Interviewer: How does the starting design, a nanobody, sit on the SET domain of the histone-lysine N-methyltransferase Set8 from Drosophila pseudoobscura pseudoobscura?

Target: EGLQVRNFMGKGRGVVAVRHFKRNEFVVEYVGDLISISDATDRERRYALDENAGCYMYYFKHKNQQYCIDATVDTGKLGRLINHSRAGNLMTKVVVIKQRPHLVLLAKDDIAPGEELTYDYG

Starting binder: EVQLVESGGGLVQPGRSLTLSCAASGFTVSDYKMGWYRQAPGKQRELVAAIVGDMTIIADSVKGRFTISRDNAKNSIYLQMNSLRPEDTALYYCAAAPLGGGGRTRYWGQGTQVTVSS

Structure prediction before any mutation:
């Protein structure tokens, strides 16, 4: 809701806002398979065989445990398409829902329609 | 323009150590997911270790023996390989992946050979 995919020449795809988002408003979840690091390294082995495969593996820590959200399979969710920027307009937050960590992206400050959505991955 | 240059490989006896280096140019290593992969003869390329932000990922097969690190001042990453075994014999590649989505692909170095043999 309020998001649109845009192609950027030389950069690939990204996501733009098509409505106003207020500071701290929820924008999108980074949806994918929540997996252990052991499973992630096994999947990375398979993905490395496809030199054209994109990189949709989001690694994070939660309560001193390392996790990965693997969004390689395209389910139509848009979080996976949001690009990195050190001056990003989104911030990440881990929220626990039904005892599972989820990665959500919130607006750092007000976001106007037309702005590309970005966040600082690391 | 983007280049990754590995070095530090060689022939070593089992139980010894090596440090691999990867010097990057054309981008800043701290803005990328950086990693080491290896390919043994007759086998497929596999992830060995990766570093993204302050988080490191180590494959189970080398956990406790290998360590990845990053030196931002030299725009380089390193793989410290301890307690080497013959099974670690492989061509080791440095790789860089852009952070975020959009489907962009990895950059690869040409590799450095590590041979562990009596």
């Amino acid at each position: 809701e309020g998001l649109q995919v845009r192609n950027f020449m030389g950069k690939g795809r990204g996501v733009v806002a098509v409505r106003h988002f207020k500071r701290n408003e929820f924008v999108v979840e980074y949806v994918g398979d929540l997996i252990s690091i052991s499973d992630a390294t096994d999947r990375e082995r398979r993905y490395a065989l496809d030199e054209n495969a994109g990189c949709y593996m989001y690694y994070f820590k939660h309560k001193n445990q390392q996790y990965c959200i693997d969004a390689t399979v395209d389910t139509g969710k848009l979080g996976r398409l949001i690009n990195h920027s050190r001056a990003g307009n989104l911030m990440t937050k881990v929220v626990v829902i039904k005892q599972r960590p989820h990665l959500v992206l919130l607006a750092k400050d007000d976001i106007a329609p037309g702005e590309e959505l970005t966040y600082d991955y690391g | 323009e983007v280049q990754l240059v590995e070095s530090g490989g060689g022939l070593v006896q089992p139980g010894r150590s090596l440090t691999l280096s990867c010097a990057a140019s054309g981008f800043t290593v701290s803005d990328y997911k950086m990693g080491w992969y290896r390919q043994a003869p007759g086998k497929q390329r596999e992830l060995v270790a990766a570093i993204v932000g302050d988080m490191t990922i180590i494959a189970d097969s080398v956990k406790g023996r290998f360590t990845i690190s990053r030196d931002n001042a030299k725009n380089s990453i390193y793989l410290q390989m301890n307690s080497l075994r013959p099974e670690d014999t492989a061509l080791y590649y440095c790789a860089a992946a852009p952070l975020g989505g959009g489907g962009r692909t990895r950059y690869w170095g040409q590799g450095t050979q590590v041979t562990v043999s009596s």

Designer: Binder framework residues Y37, E46 and L47 lie against the helix around target E44. CDR2 meets the strands carrying target Y59 and Q66, while CDR3 reaches target C55, H84 and Y121. Numbering is sequential along each chain, not an antibody scheme. All structures and binding outcomes here are computed, not measured.

Interviewer: Gain, loss or no change from R to Y at position 106?

Designer: A predicted loss. The CDR3 arginine only grazes target E44 and Y47, though its charge may complement the glutamate. The tyrosine variant has no reliable modelled placement, so the cause is uncertain.

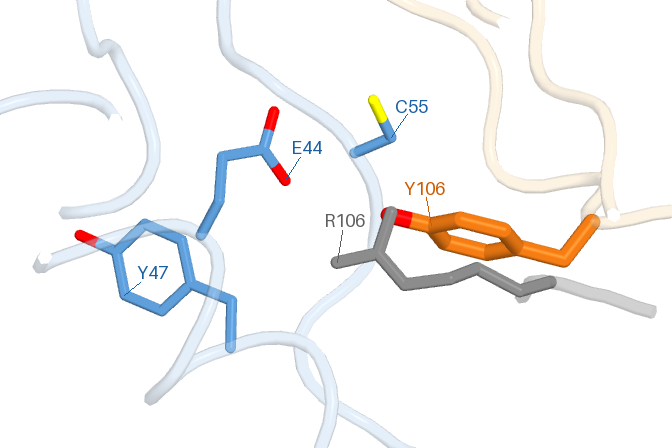
R to Y at position 106, with the old side chain gray, the new one orange and target E44, Y47 and C55 blue. The close-ups each come from a single predicted structure, whose polar contacts are dashed; the text goes by what most predictions agree on, which may be fewer bonds.

Interviewer: If we make R to P at position 106, do we lose affinity?

Designer: Yes, predicted affinity falls. Proline removes the charge near target E44 and constrains the backbone, but this complex is also too uncertain to interpret.

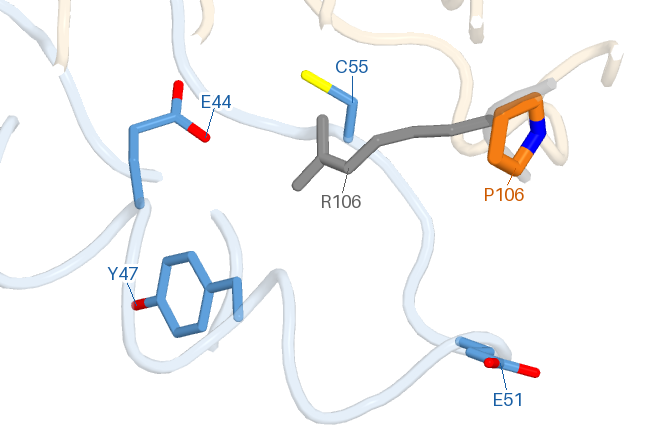
R to P at position 106, with target E44, Y47, E51 and C55.

Interviewer: Does G to L at position 101 gain or lose affinity?

Designer: It is predicted to lose affinity. The CDR3 glycine brushes target Y56 and the stretch from R80 to N83. Leucine may crowd that space, though no dependable structure confirms it.

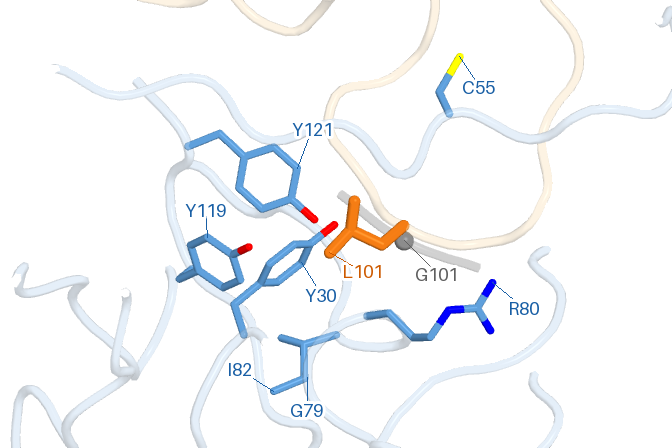
G to L at position 101, with target residues including R80, I82 and Y121.

Interviewer: What does S to R at position 30 do to complex formation?

Designer: It is predicted to favor it, and this becomes the current lead. Serine has no lasting contact, whereas arginine reaches from CDR1 to form a salt bridge with target D120 and rest against target R86. That bridge plausibly outweighs the neighboring like charge. Binder G101 also gains a backbone hydrogen bond with target L81.

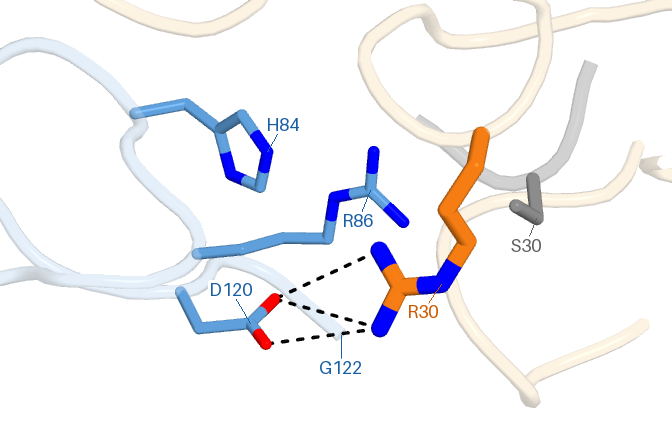
S to R at position 30, with target H84, R86, D120 and G122.

Interviewer: Does V to N at position 52 weaken the interaction?

Designer: Yes, in the prediction. The CDR2 valine skims target Y121 and G122, while asparagine hydrogen-bonds to target Y121 and the M57 backbone. However, binder G100 and G101 lose bonds to target Y121 and L81, with G101 switching to target I82. The new polar contacts may come at CDR3's expense.

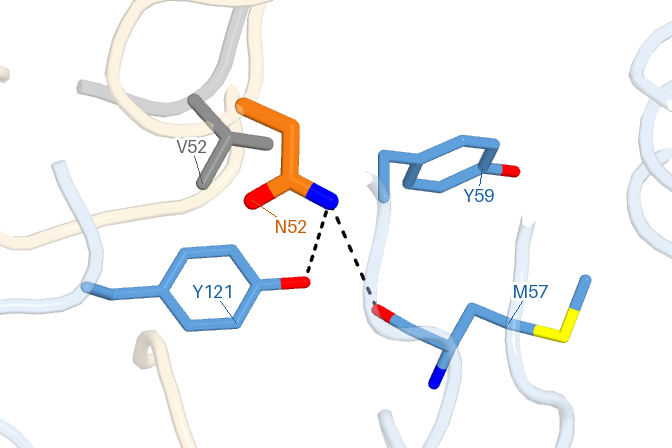
V to N at position 52, with target M57, Y59 and Y121.

Interviewer: What is the net effect of I to L at position 57?

Designer: A net loss in modelled binding. Both isomers lean on target Y59 from CDR2, but hydrogen bonds from binder Y37 to target E44 and binder T56 to target Q66 disappear. Moving the side-chain branch may shift how the binder sits.

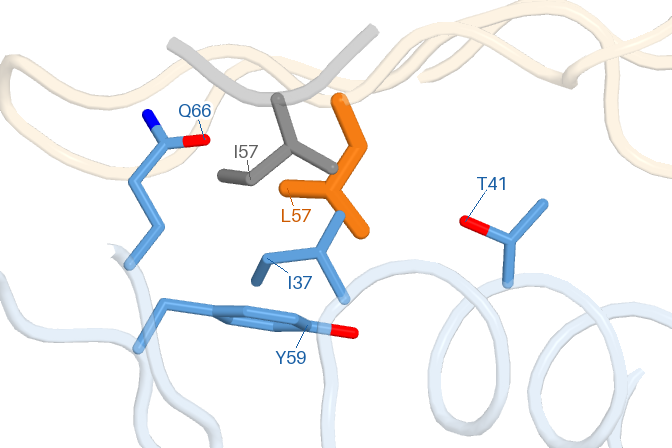
I to L at position 57, with target I37, T41, Y59 and Q66.

Interviewer: Gain, loss or neither from T to R at position 28?

Designer: A large predicted loss. The CDR1 threonine makes no persistent contact, while arginine brings positive charge near target R86 without a compensating salt bridge. Repulsion is a likely cause, and binder G100 and G101 also lose backbone hydrogen bonds.

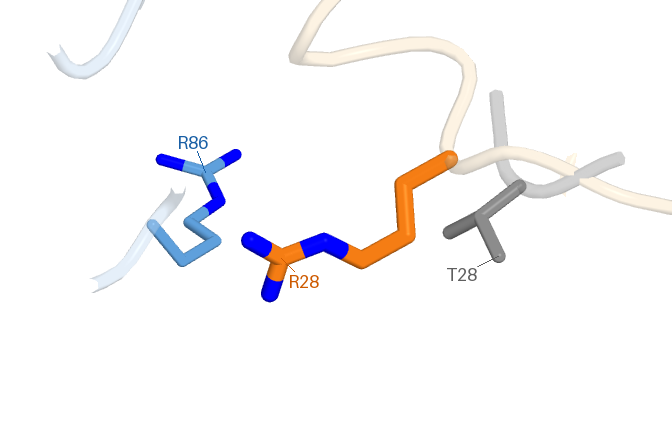
T to R at position 28, with target R86.

Interviewer: Do we lose affinity with G to V at position 101?

Designer: Yes, computed affinity drops. Valine presses against target Y56 and L81 and keeps glycine's hydrogen bond to target N83, but loses the backbone bond to L81. Binder R104 also releases target K11. Together with the leucine round, this suggests the loop needs glycine's small size or flexibility.

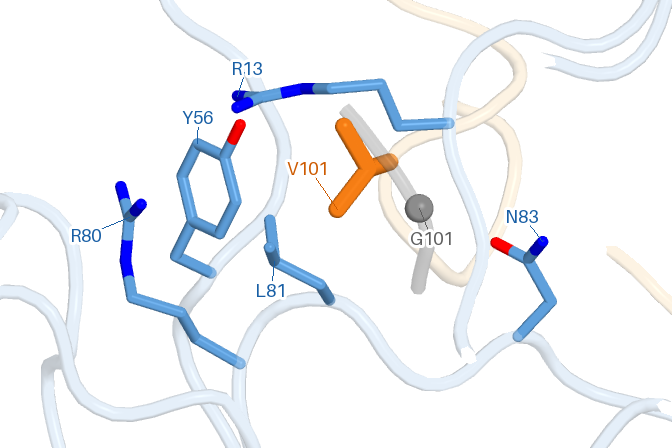
G to V at position 101, with target Y56, R80, L81 and N83.

Interviewer: Against the current lead, does L to A at position 99 gain or lose affinity?

Designer: It is expected to lose affinity. The CDR3 leucine spans target H84 and Y121, while alanine reaches only Y121. The shorter side chain probably buries less of those rings.

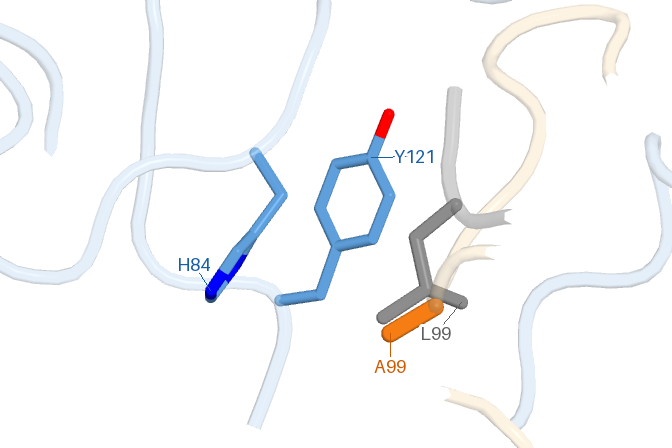
L to A at position 99, with target H84 and Y121.

Interviewer: What do you predict for complex formation with K to F at position 33?

Designer: It is predicted to be favored, so the change joins R30 in the current lead. This CDR1 position trades a salt bridge with target E44 and contact with target C55 for packing against target Y59. An aromatic ring may be cheaper to bury here than a charge, which must shed water.

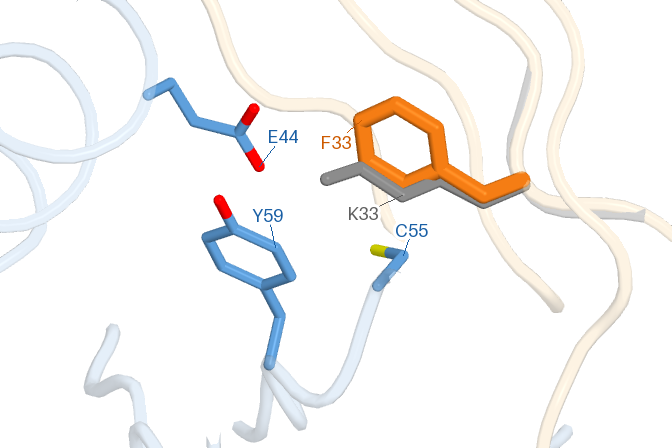
K to F at position 33, with target E44, C55 and Y59.

Interviewer: Does G to Y at position 103 weaken the interaction?

Designer: No, the modelled interaction is essentially unaffected. Glycine's backbone hydrogen bond with target C55 gives way to one with target K11, which tyrosine also lies against. The exchange in CDR3 looks roughly even, and glycine stays.

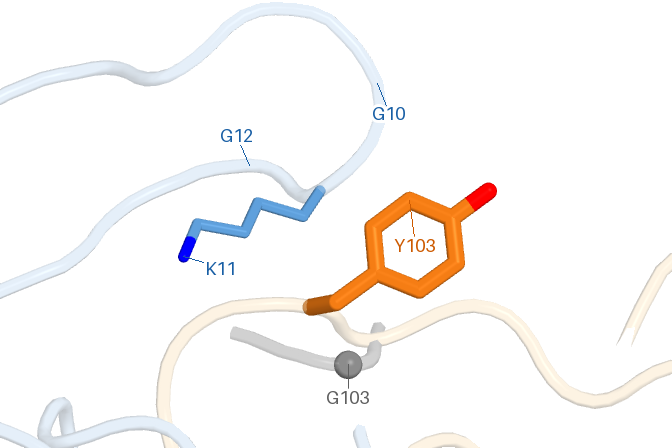
G to Y at position 103, with target G10, K11 and G12.

Interviewer: And the net effect of L to G at position 99?

Designer: A large loss in predicted binding. Glycine hardly reaches target H84 and Y121, both of which leucine covers. As with alanine, missing nonpolar bulk seems responsible.

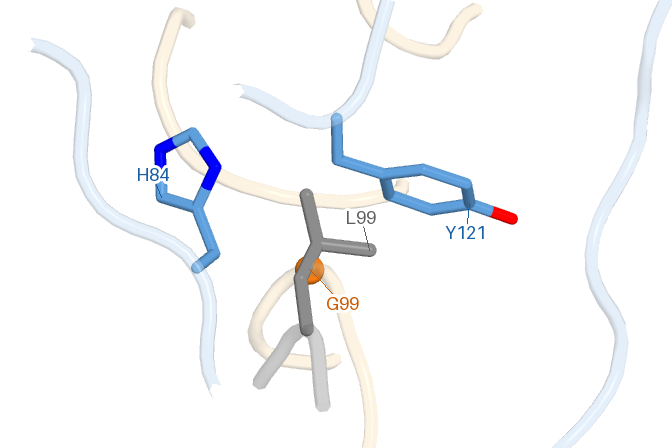
L to G at position 99, with target H84 and Y121.

Interviewer: Gain, loss or no change from F to I at position 33?

Designer: A large computed loss. Phenylalanine rests on target Y59, but isoleucine finds no stable partner, and binder G101 loses its bond to target N83. Hydrophobicity alone seems insufficient, since isoleucine lacks the reach of either phenylalanine or lysine.

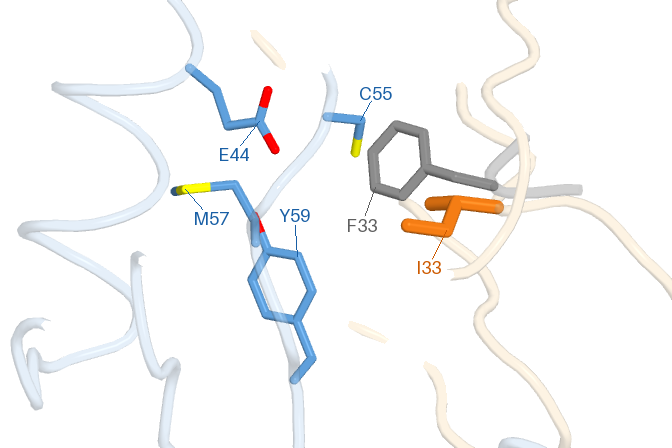
F to I at position 33, with target E44, C55, M57 and Y59.

Interviewer: If we make R to P at position 106, now in the current lead, do we lose affinity?

Designer: Yes, predicted affinity falls again. Here arginine forms a salt bridge with target E44, lies against target Y47 and hydrogen-bonds to its backbone. Proline offers neither charge nor a hydrogen-bond donor, and merely brushes target A53.

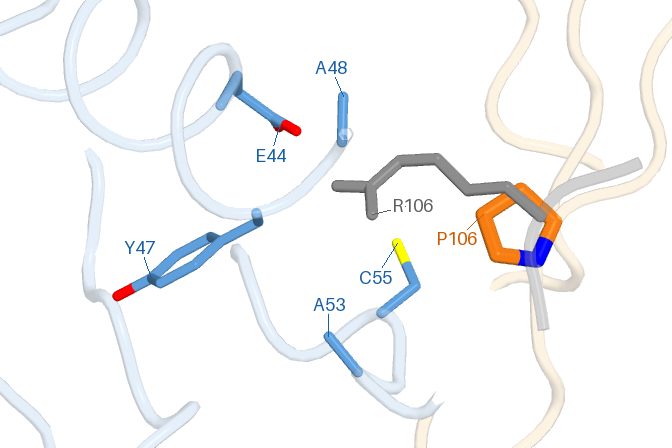
R to P at position 106, with target E44, Y47, A48, A53 and C55.

Interviewer: Does G to D at position 102 gain or lose affinity?

Designer: It gains a great deal of predicted affinity and becomes the current lead. The CDR3 glycine only skims target Y56. Aspartate settles against target G12 and engages target R13 through a salt bridge and a hydrogen bond to its backbone. A short acidic side chain seems well matched to this basic strand. Meanwhile, binder F33 shifts from target Y59 to C55.

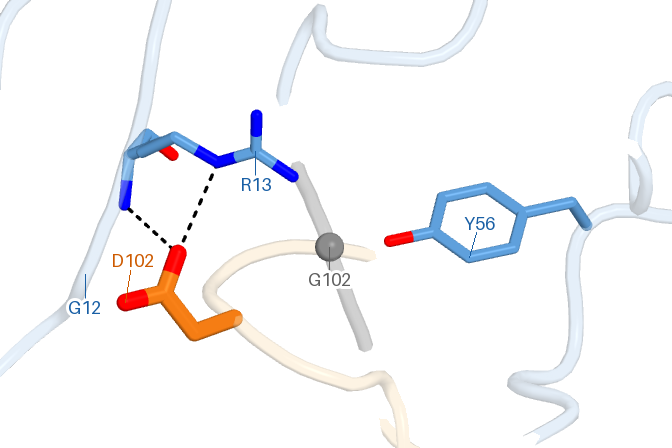
G to D at position 102, with target G12, R13 and Y56.

Interviewer: How does R to A at position 106 affect complex formation?

Designer: It is predicted to be strongly disfavored. Arginine pairs with target E44, lies along target Y47, A48 and C55, and bonds to the target A53 backbone. Alanine keeps none of this, and the bridge from binder R30 to target D120 also goes, suggesting that R106 steadies the wider interface.

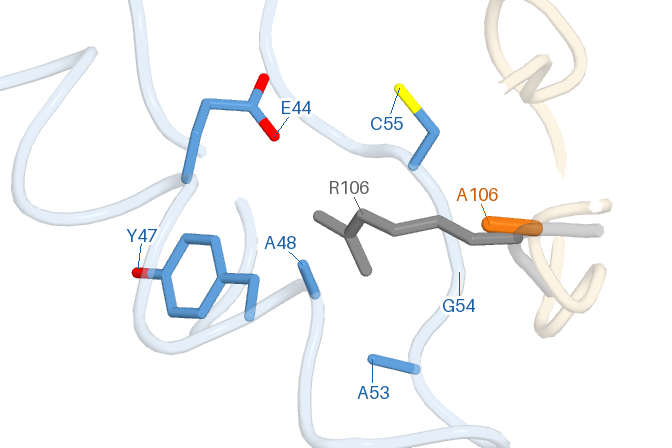
R to A at position 106, with target E44, Y47, A48, A53 and C55.

Interviewer: Which design ranks highest overall?

Designer: The one combining S to R at position 30, K to F at position 33 and G to D at position 102. Its predicted binding is far better than the starting design's, and its interface is modelled with confidence.

Final binder: EVQLVESGGGLVQPGRSLTLSCAASGFTVRDYFMGWYRQAPGKQRELVAAIVGDMTIIADSVKGRFTISRDNAKNSIYLQMNSLRPEDTALYYCAAAPLGGDGRTRYWGQGTQVTVSS

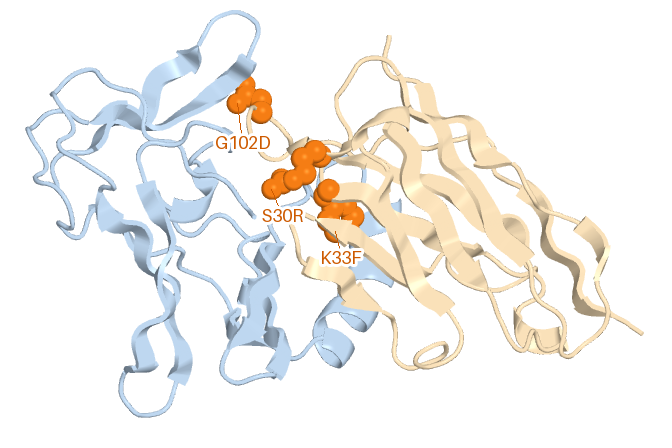
The final complex, with the target pale blue, the binder pale orange and side chains that differ from the start as orange spheres.

Interviewer: What does this target want from a binder?

Designer: The predictions favor well-placed charges: binder R30 against target D120, binder D102 against target R13, and binder R106 against target E44. On the binder they also favor an aromatic ring at 33, leucine's bulk at 99 against target H84 and Y121, glycine at 101, valine over asparagine at 52, and isoleucine over leucine at 57. Position 103 tolerates tyrosine.

They disfavor replacing R106, shrinking 99, enlarging 101, putting isoleucine at 33, or adding a positive charge at 28, beside target R86.